Sixteen-position notes would be too dense, so here is a plain account of redesigning a nanobody against HPrRedesigning a nanobody against the phosphocarrier protein HPr

The target is the phosphocarrier protein HPr from Christensenella, and the binder is a nanobody; residues are numbered sequentially along each chain shown.

Target sequence: MICKTMKIKNNVGLHARPVSVIAAEAQKYCSEISLKHGCDAVSAKSSVKLLSLCVGAGHTVELICDGPDEKIAMEQLTKVFEHINEEN

Starting nanobody: QVQLVESGGGLVQAGGSLRLSCTASGYTYGINAMAWYRQAPGKERELVAAISITMIKHYADSVKGRFTISRDNTKNTVSLQMDSLKPEDTAVYYCNALARNEARPRLEDFWGQGTQVTVSS

The structures and the verdicts on binding below are all computed, and no experiment stands behind any of them.

The first variant carried L98I, in CDR3 of the nanobody, and it was a better predicted binder than the starting design. L98 had packed against V48, K49 and S52 of the target, and I98 kept all three contacts. The nanobody's framework residue Y37 also came to rest on the target's V48. Leucine and isoleucine are equally greasy and nearly equal in size, so the gain probably reflects how the branched side chain fits this patch. L98I was carried forward, and the design containing it became the reference.

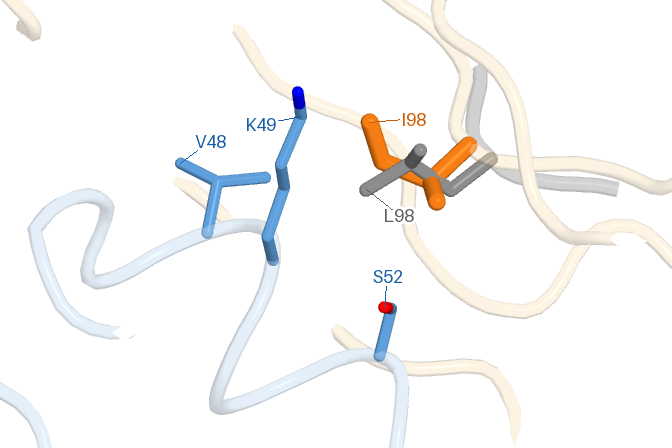
L98I in close-up, with the old side chain in gray, the new one in orange and the target's V48, K49 and S52 in blue. Each close-up shows one of several predicted models, with close polar atoms joined by dashes; the description keeps to bonds found in a majority of the models.

The next variant combined two CDR3 mutations, R100Y + D109N, and was predicted to bind far more weakly than the reference. In the reference, R100 formed a salt bridge with the target's D40, and D109 formed another with the target's K49. Tyrosine and asparagine are both uncharged, so neither salt bridge could survive. The model reached no reliable placement for this variant, which leaves its new contacts unknown. The likely reason for the drop is the lost charge pairing, though the pair of mutations cannot show which loss mattered more. The reference stayed as it was.

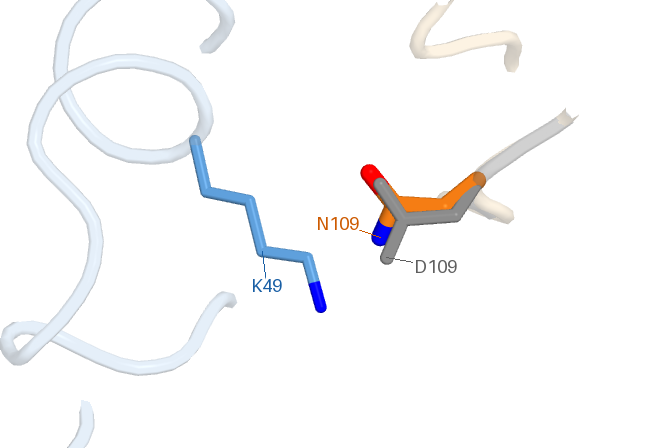
D109N laid onto the earlier design's pose, with the target's K49.

D109I, a single mutation in CDR3, was computed to be strongly unfavorable. It removed the salt bridge between D109 and the target's K49 and put a greasy side chain in its place. Again the modelled complex was too uncertain for new contacts to be read. An isoleucine cannot answer the positive charge of K49, which is a plausible reason for the large predicted loss. Because D109 was the only residue changed, this result ties the loss to that position. The reference was kept.

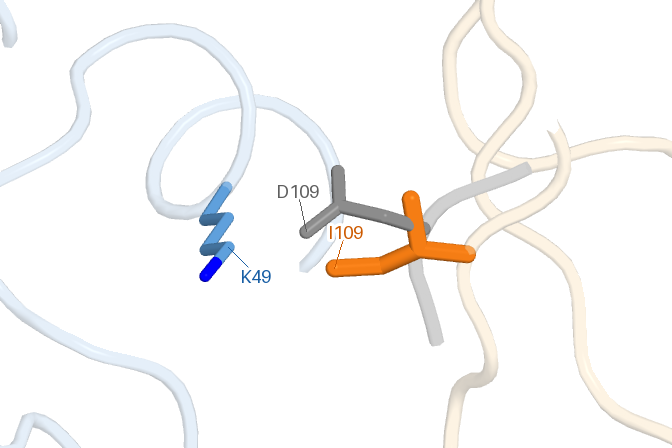
D109I in close-up, with the target's K49.

K57P + E102Y changed one residue in CDR2 and one in CDR3, and the variant was predicted to bind more tightly than the reference. The contacts offer little explanation. K57 had only grazed the target's A16, and P57 did the same, while position 102 had no lasting contact with the target as either glutamate or tyrosine. The benefit may be indirect, and it cannot be assigned to either mutation. Both were carried forward together into a new reference.

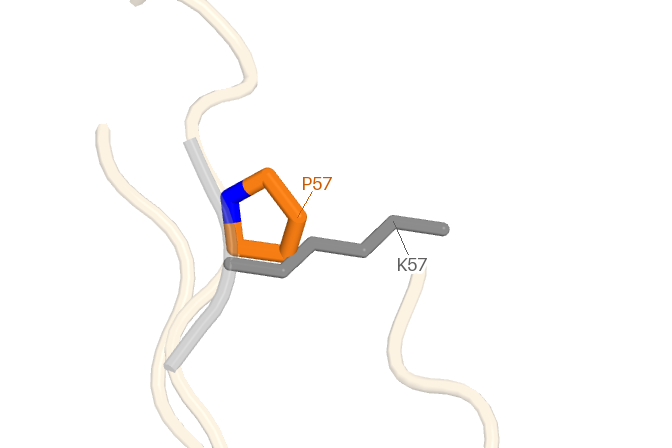
K57P in close-up, where no target residue lies close enough to be drawn.

H58L, in CDR2, came out as a further predicted gain. In the reference, H58 packed on the target's A16 and hydrogen-bonded to the target's S20 and S47. L58 gave up both hydrogen bonds but still packed on A16, and it now packed on S47 as well. The trade suggests that a greasy side chain beside the alanine was worth more here than the polar contacts it replaced. With H58L added, this design became the reference.

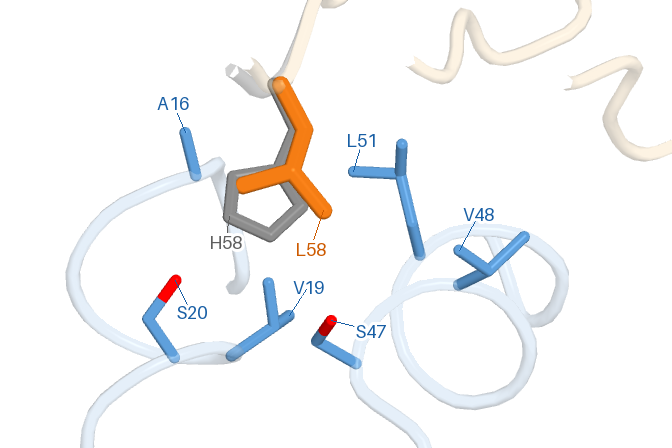
H58L in close-up, with the target's A16, S20, S47 and V48 among the residues drawn.

N32D + D109I paired a CDR1 mutation with the CDR3 change already seen alone, and the variant was predicted to bind far more weakly. In the reference, the side chain of N32 hydrogen-bonded to the backbone of the target's S52 and also packed on that residue, while D109 held its salt bridge with the target's K49. The new complex could not be modelled with confidence. Since D109I alone had already brought a large predicted loss, losing that salt bridge may account for much of this one. What N32D contributed remains unknown. The reference did not change.

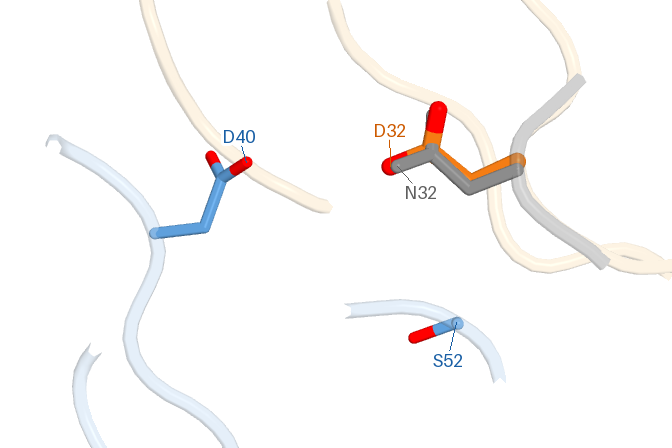
N32D laid onto the earlier design's pose, with the target's D40 and S52.

A50E, in CDR2, was computed to be far less favorable than the reference. A50 had packed on the target's V48, a small greasy side chain against another greasy one. Glutamate is larger and negatively charged, and no dependable pose emerged for the variant. Placing a charge against a valine is a likely cause of the predicted loss. The alanine stayed in the reference.

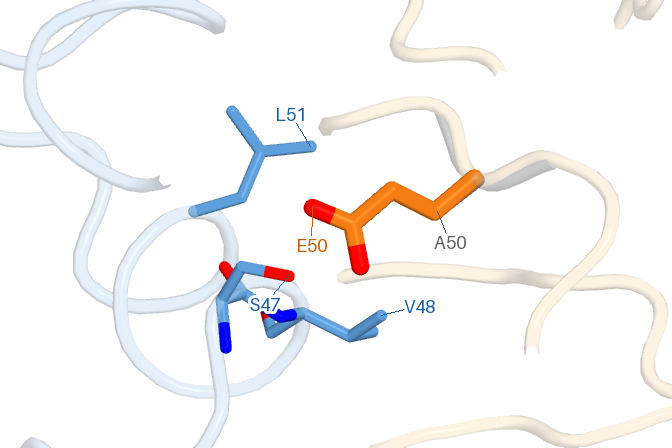
A50E laid onto the earlier design's pose, with the target's S47, V48 and L51.

I56N + L58F, both in CDR2, made a poorer predicted binder, though the loss was not among the largest. I56 had packed on the target's H15 and L51. N56 kept its place against H15 and added a hydrogen bond to it, but no longer packed on L51. F58 retained the contacts of L58 with A16 and S47 and gained one with S20. The lost greasy contact with L51 is one possible reason, but the two mutations came together and neither can be blamed alone. The reference was retained.

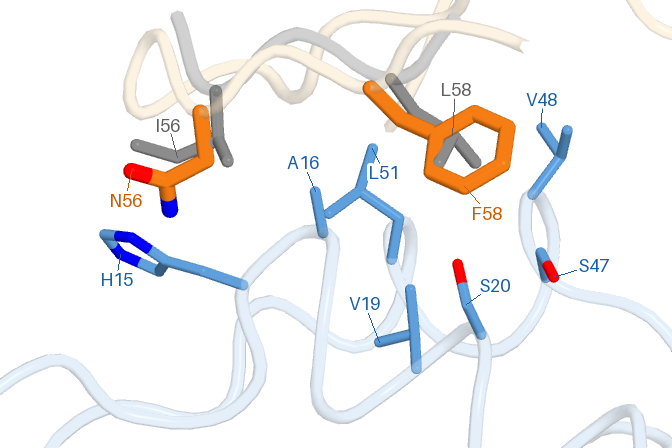
I56N and L58F in close-up, with the target's H15, A16, S20, S47 and L51 among the residues drawn.

A99R, in CDR3, was predicted to bind far more weakly than the reference. Neither A99 nor R99 made a lasting contact with the target, so the contacts do not explain the result. Arginine is much bulkier than alanine and carries a charge, and it may have disturbed the loop that holds I98 and R100, but that is only a guess. A99 was kept.

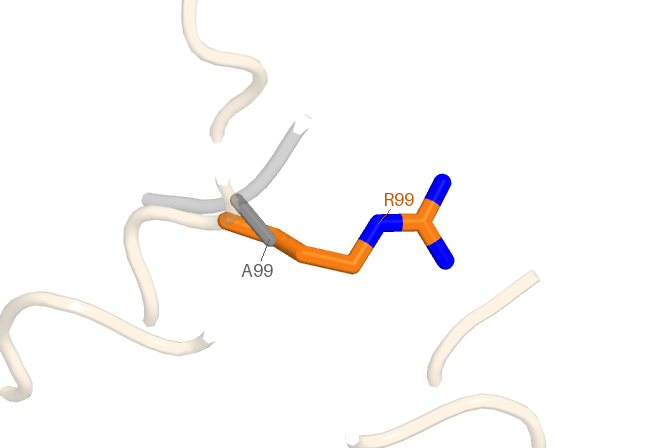
A99R in close-up, where no target residue lies close enough to be drawn.

N32L + R100L changed CDR1 and CDR3 together, and a large predicted loss followed. L32 still packed on the target's S52 but gave up the side-chain hydrogen bond to that residue's backbone. L100 only skimmed the target's D40, where R100 had made a salt bridge. Both mutations replaced a polar or charged interaction with a greasy side chain that could not reproduce it. This variant alone does not divide the loss between them. The reference stood.

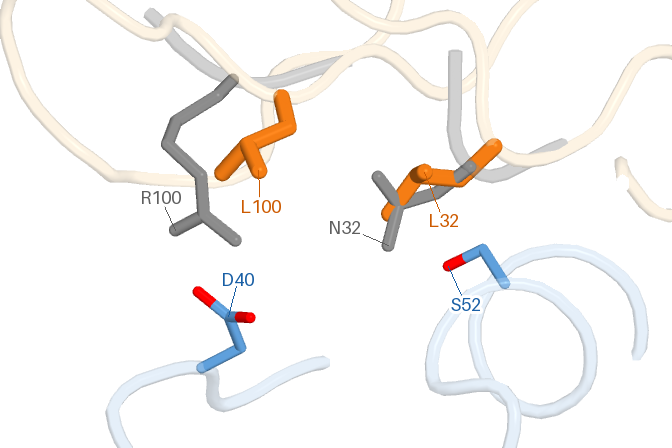
N32L and R100L in close-up, with the target's D40 and S52.

P57T, in CDR2, was computed to be about equal to the reference. P57 had lightly touched the target's A16, and T57 did no more. With so little contact on either side, a neutral prediction is unsurprising. It also suggests that proline is not specifically required at this position, though it says nothing about the original lysine. The reference kept P57.

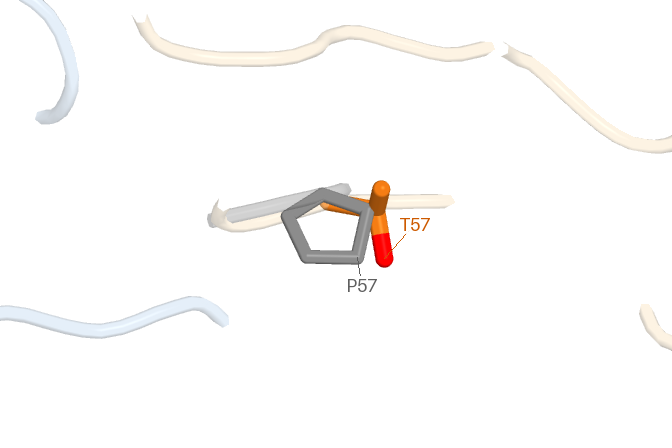
P57T in close-up, where no target residue lies close enough to be drawn.

A33M + I51L, in CDR1 and CDR2, gave a variant predicted to bind far more weakly, even though it made more contacts. A33 had packed only on the target's S52, whereas M33 reached V48, L51 and S52. I51 had lightly touched the target's L51, and L51 of the nanobody lost that touch. Elsewhere, the nanobody's L58 gained packing on the target's V48, and its L107 gained packing on S52. These contacts do not account for the loss. The larger methionine may have strained a closely packed region, but the variant does not separate its effect from that of I51L. Neither mutation was carried forward.

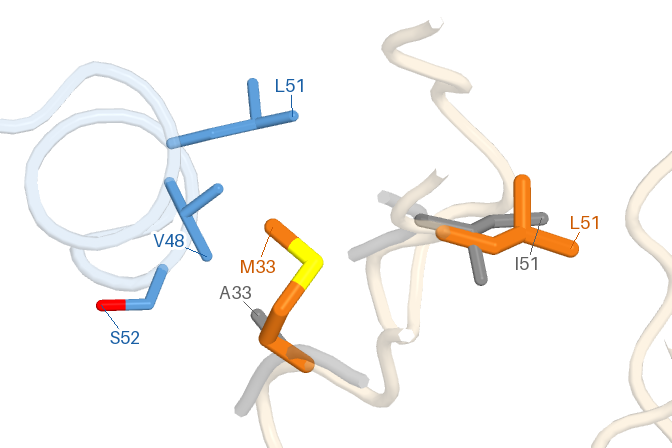
A33M and I51L in close-up, with the target's V48, L51 and S52.

A50G, in CDR2, was predicted to bind about as well as the reference. The packing of A50 on the target's V48 disappeared, leaving G50 with only a light touch on the target's L51. Meanwhile the nanobody's L58 gained packing on that same L51, which may have offset the loss. Set beside A50E, the result suggests that this position tolerates a small, uncharged residue. The reference kept A50.

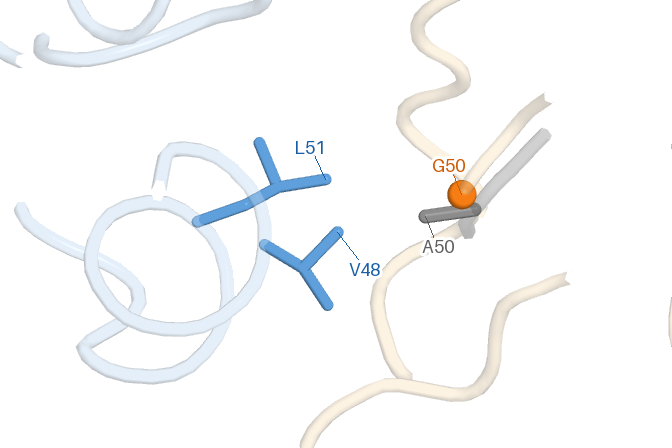
A50G in close-up, with the target's V48 and L51.

I98S, in CDR3, was computed to be strongly unfavorable. I98 had packed on the target's V48, K49 and S52. S98 lost V48 altogether and only brushed the other two. The nanobody's L107 picked up packing on S52, but that evidently did not compensate in the prediction. Serine is small and polar, so it probably could not replace the greasy surface that isoleucine had offered to V48. I98 remained in the reference.

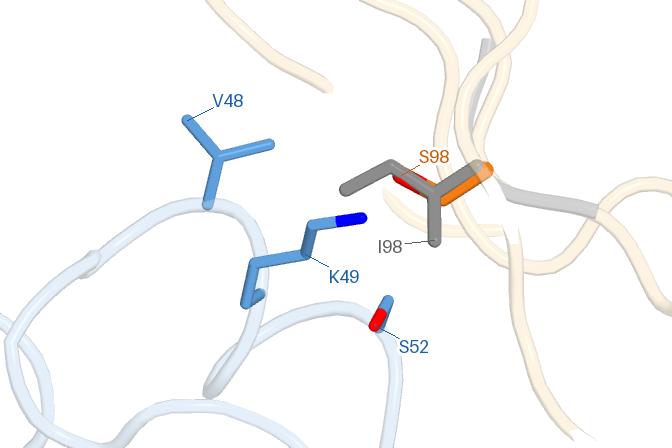
I98S in close-up, with the target's V48, K49 and S52.

I56Y, in CDR2, was a poorer predicted binder than the reference. Y56 still packed on the target's H15 but lost the contact that I56 had made with L51. The nanobody's L58 also lost its packing on the target's S47. The bulkier, aromatic tyrosine seems to have fitted this spot less well than the compact isoleucine. I56 was kept.

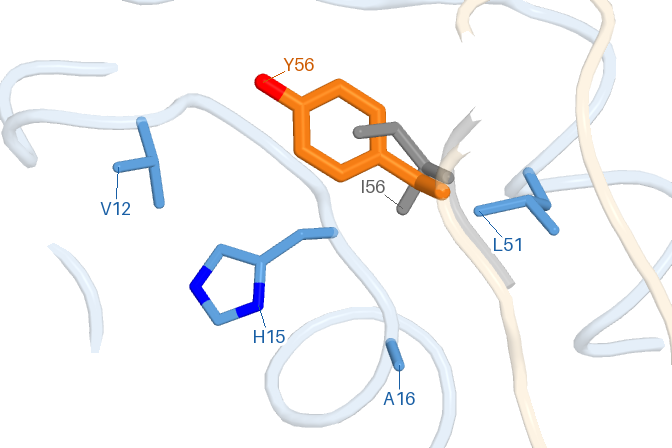
I56Y in close-up, with the target's H15, A16 and L51 among the residues drawn.

R100L, now on its own in CDR3, was predicted to bind far more weakly. The salt bridge between R100 and the target's D40 was gone, and L100 only grazed that aspartate. Leucine has no charge to pair with D40, which fits the large predicted loss. This single mutation shows that losing R100 is enough to cause such a drop, without any change at N32. The reference was left unchanged.

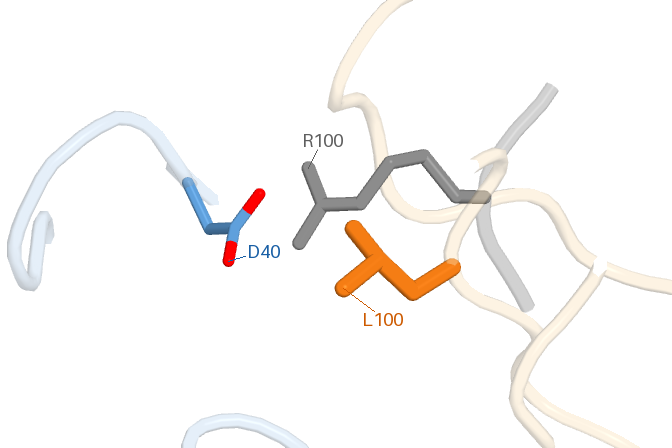
R100L in close-up, with the target's D40.

The best design overall was therefore the one carrying L98I + K57P + E102Y + H58L, and it was predicted to bind far more tightly than the starting nanobody.

Final nanobody: QVQLVESGGGLVQAGGSLRLSCTASGYTYGINAMAWYRQAPGKERELVAAISITMIPLYADSVKGRFTISRDNTKNTVSLQMDSLKPEDTAVYYCNAIARNYARPRLEDFWGQGTQVTVSS

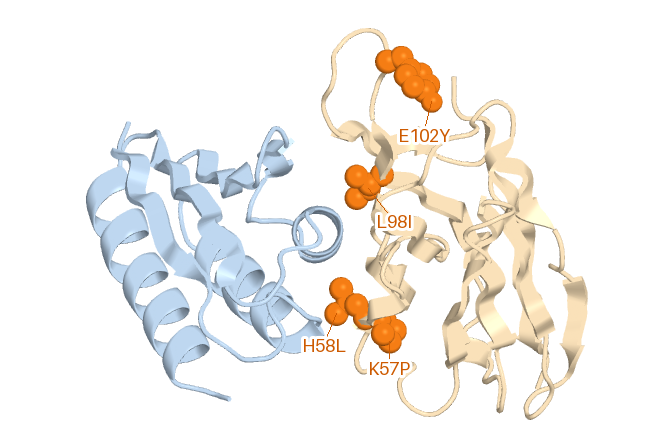
The whole final complex, with the target in pale blue, the nanobody in pale orange and the side chains that differ from the start as orange spheres.

For this face of HPr, the predictions favor a binder with a greasy center and a charge pair in CDR3. Position 100 should keep its arginine opposite the target's D40, and position 109 its aspartate opposite K49, since an uncharged replacement at either one alone brought a large predicted loss. Position 98 wants a greasy side chain against V48, with isoleucine favored over leucine and serine to be avoided. At position 58, leucine was favored over histidine beside A16 and S47; phenylalanine was seen only together with I56N, so its own effect is open. Position 56 favors isoleucine, which reaches both H15 and L51, over tyrosine. Position 50 should stay small, as alanine or glycine, and should not carry glutamate's charge.

Other positions call for more caution. Arginine at 99 is best avoided, although the contacts do not say why. The predicted gain from K57P + E102Y belongs to the pair, and threonine did about as well as proline at 57. N32, A33 and I51 were changed only alongside other mutations, so keeping them is the cautious choice rather than a demonstrated need.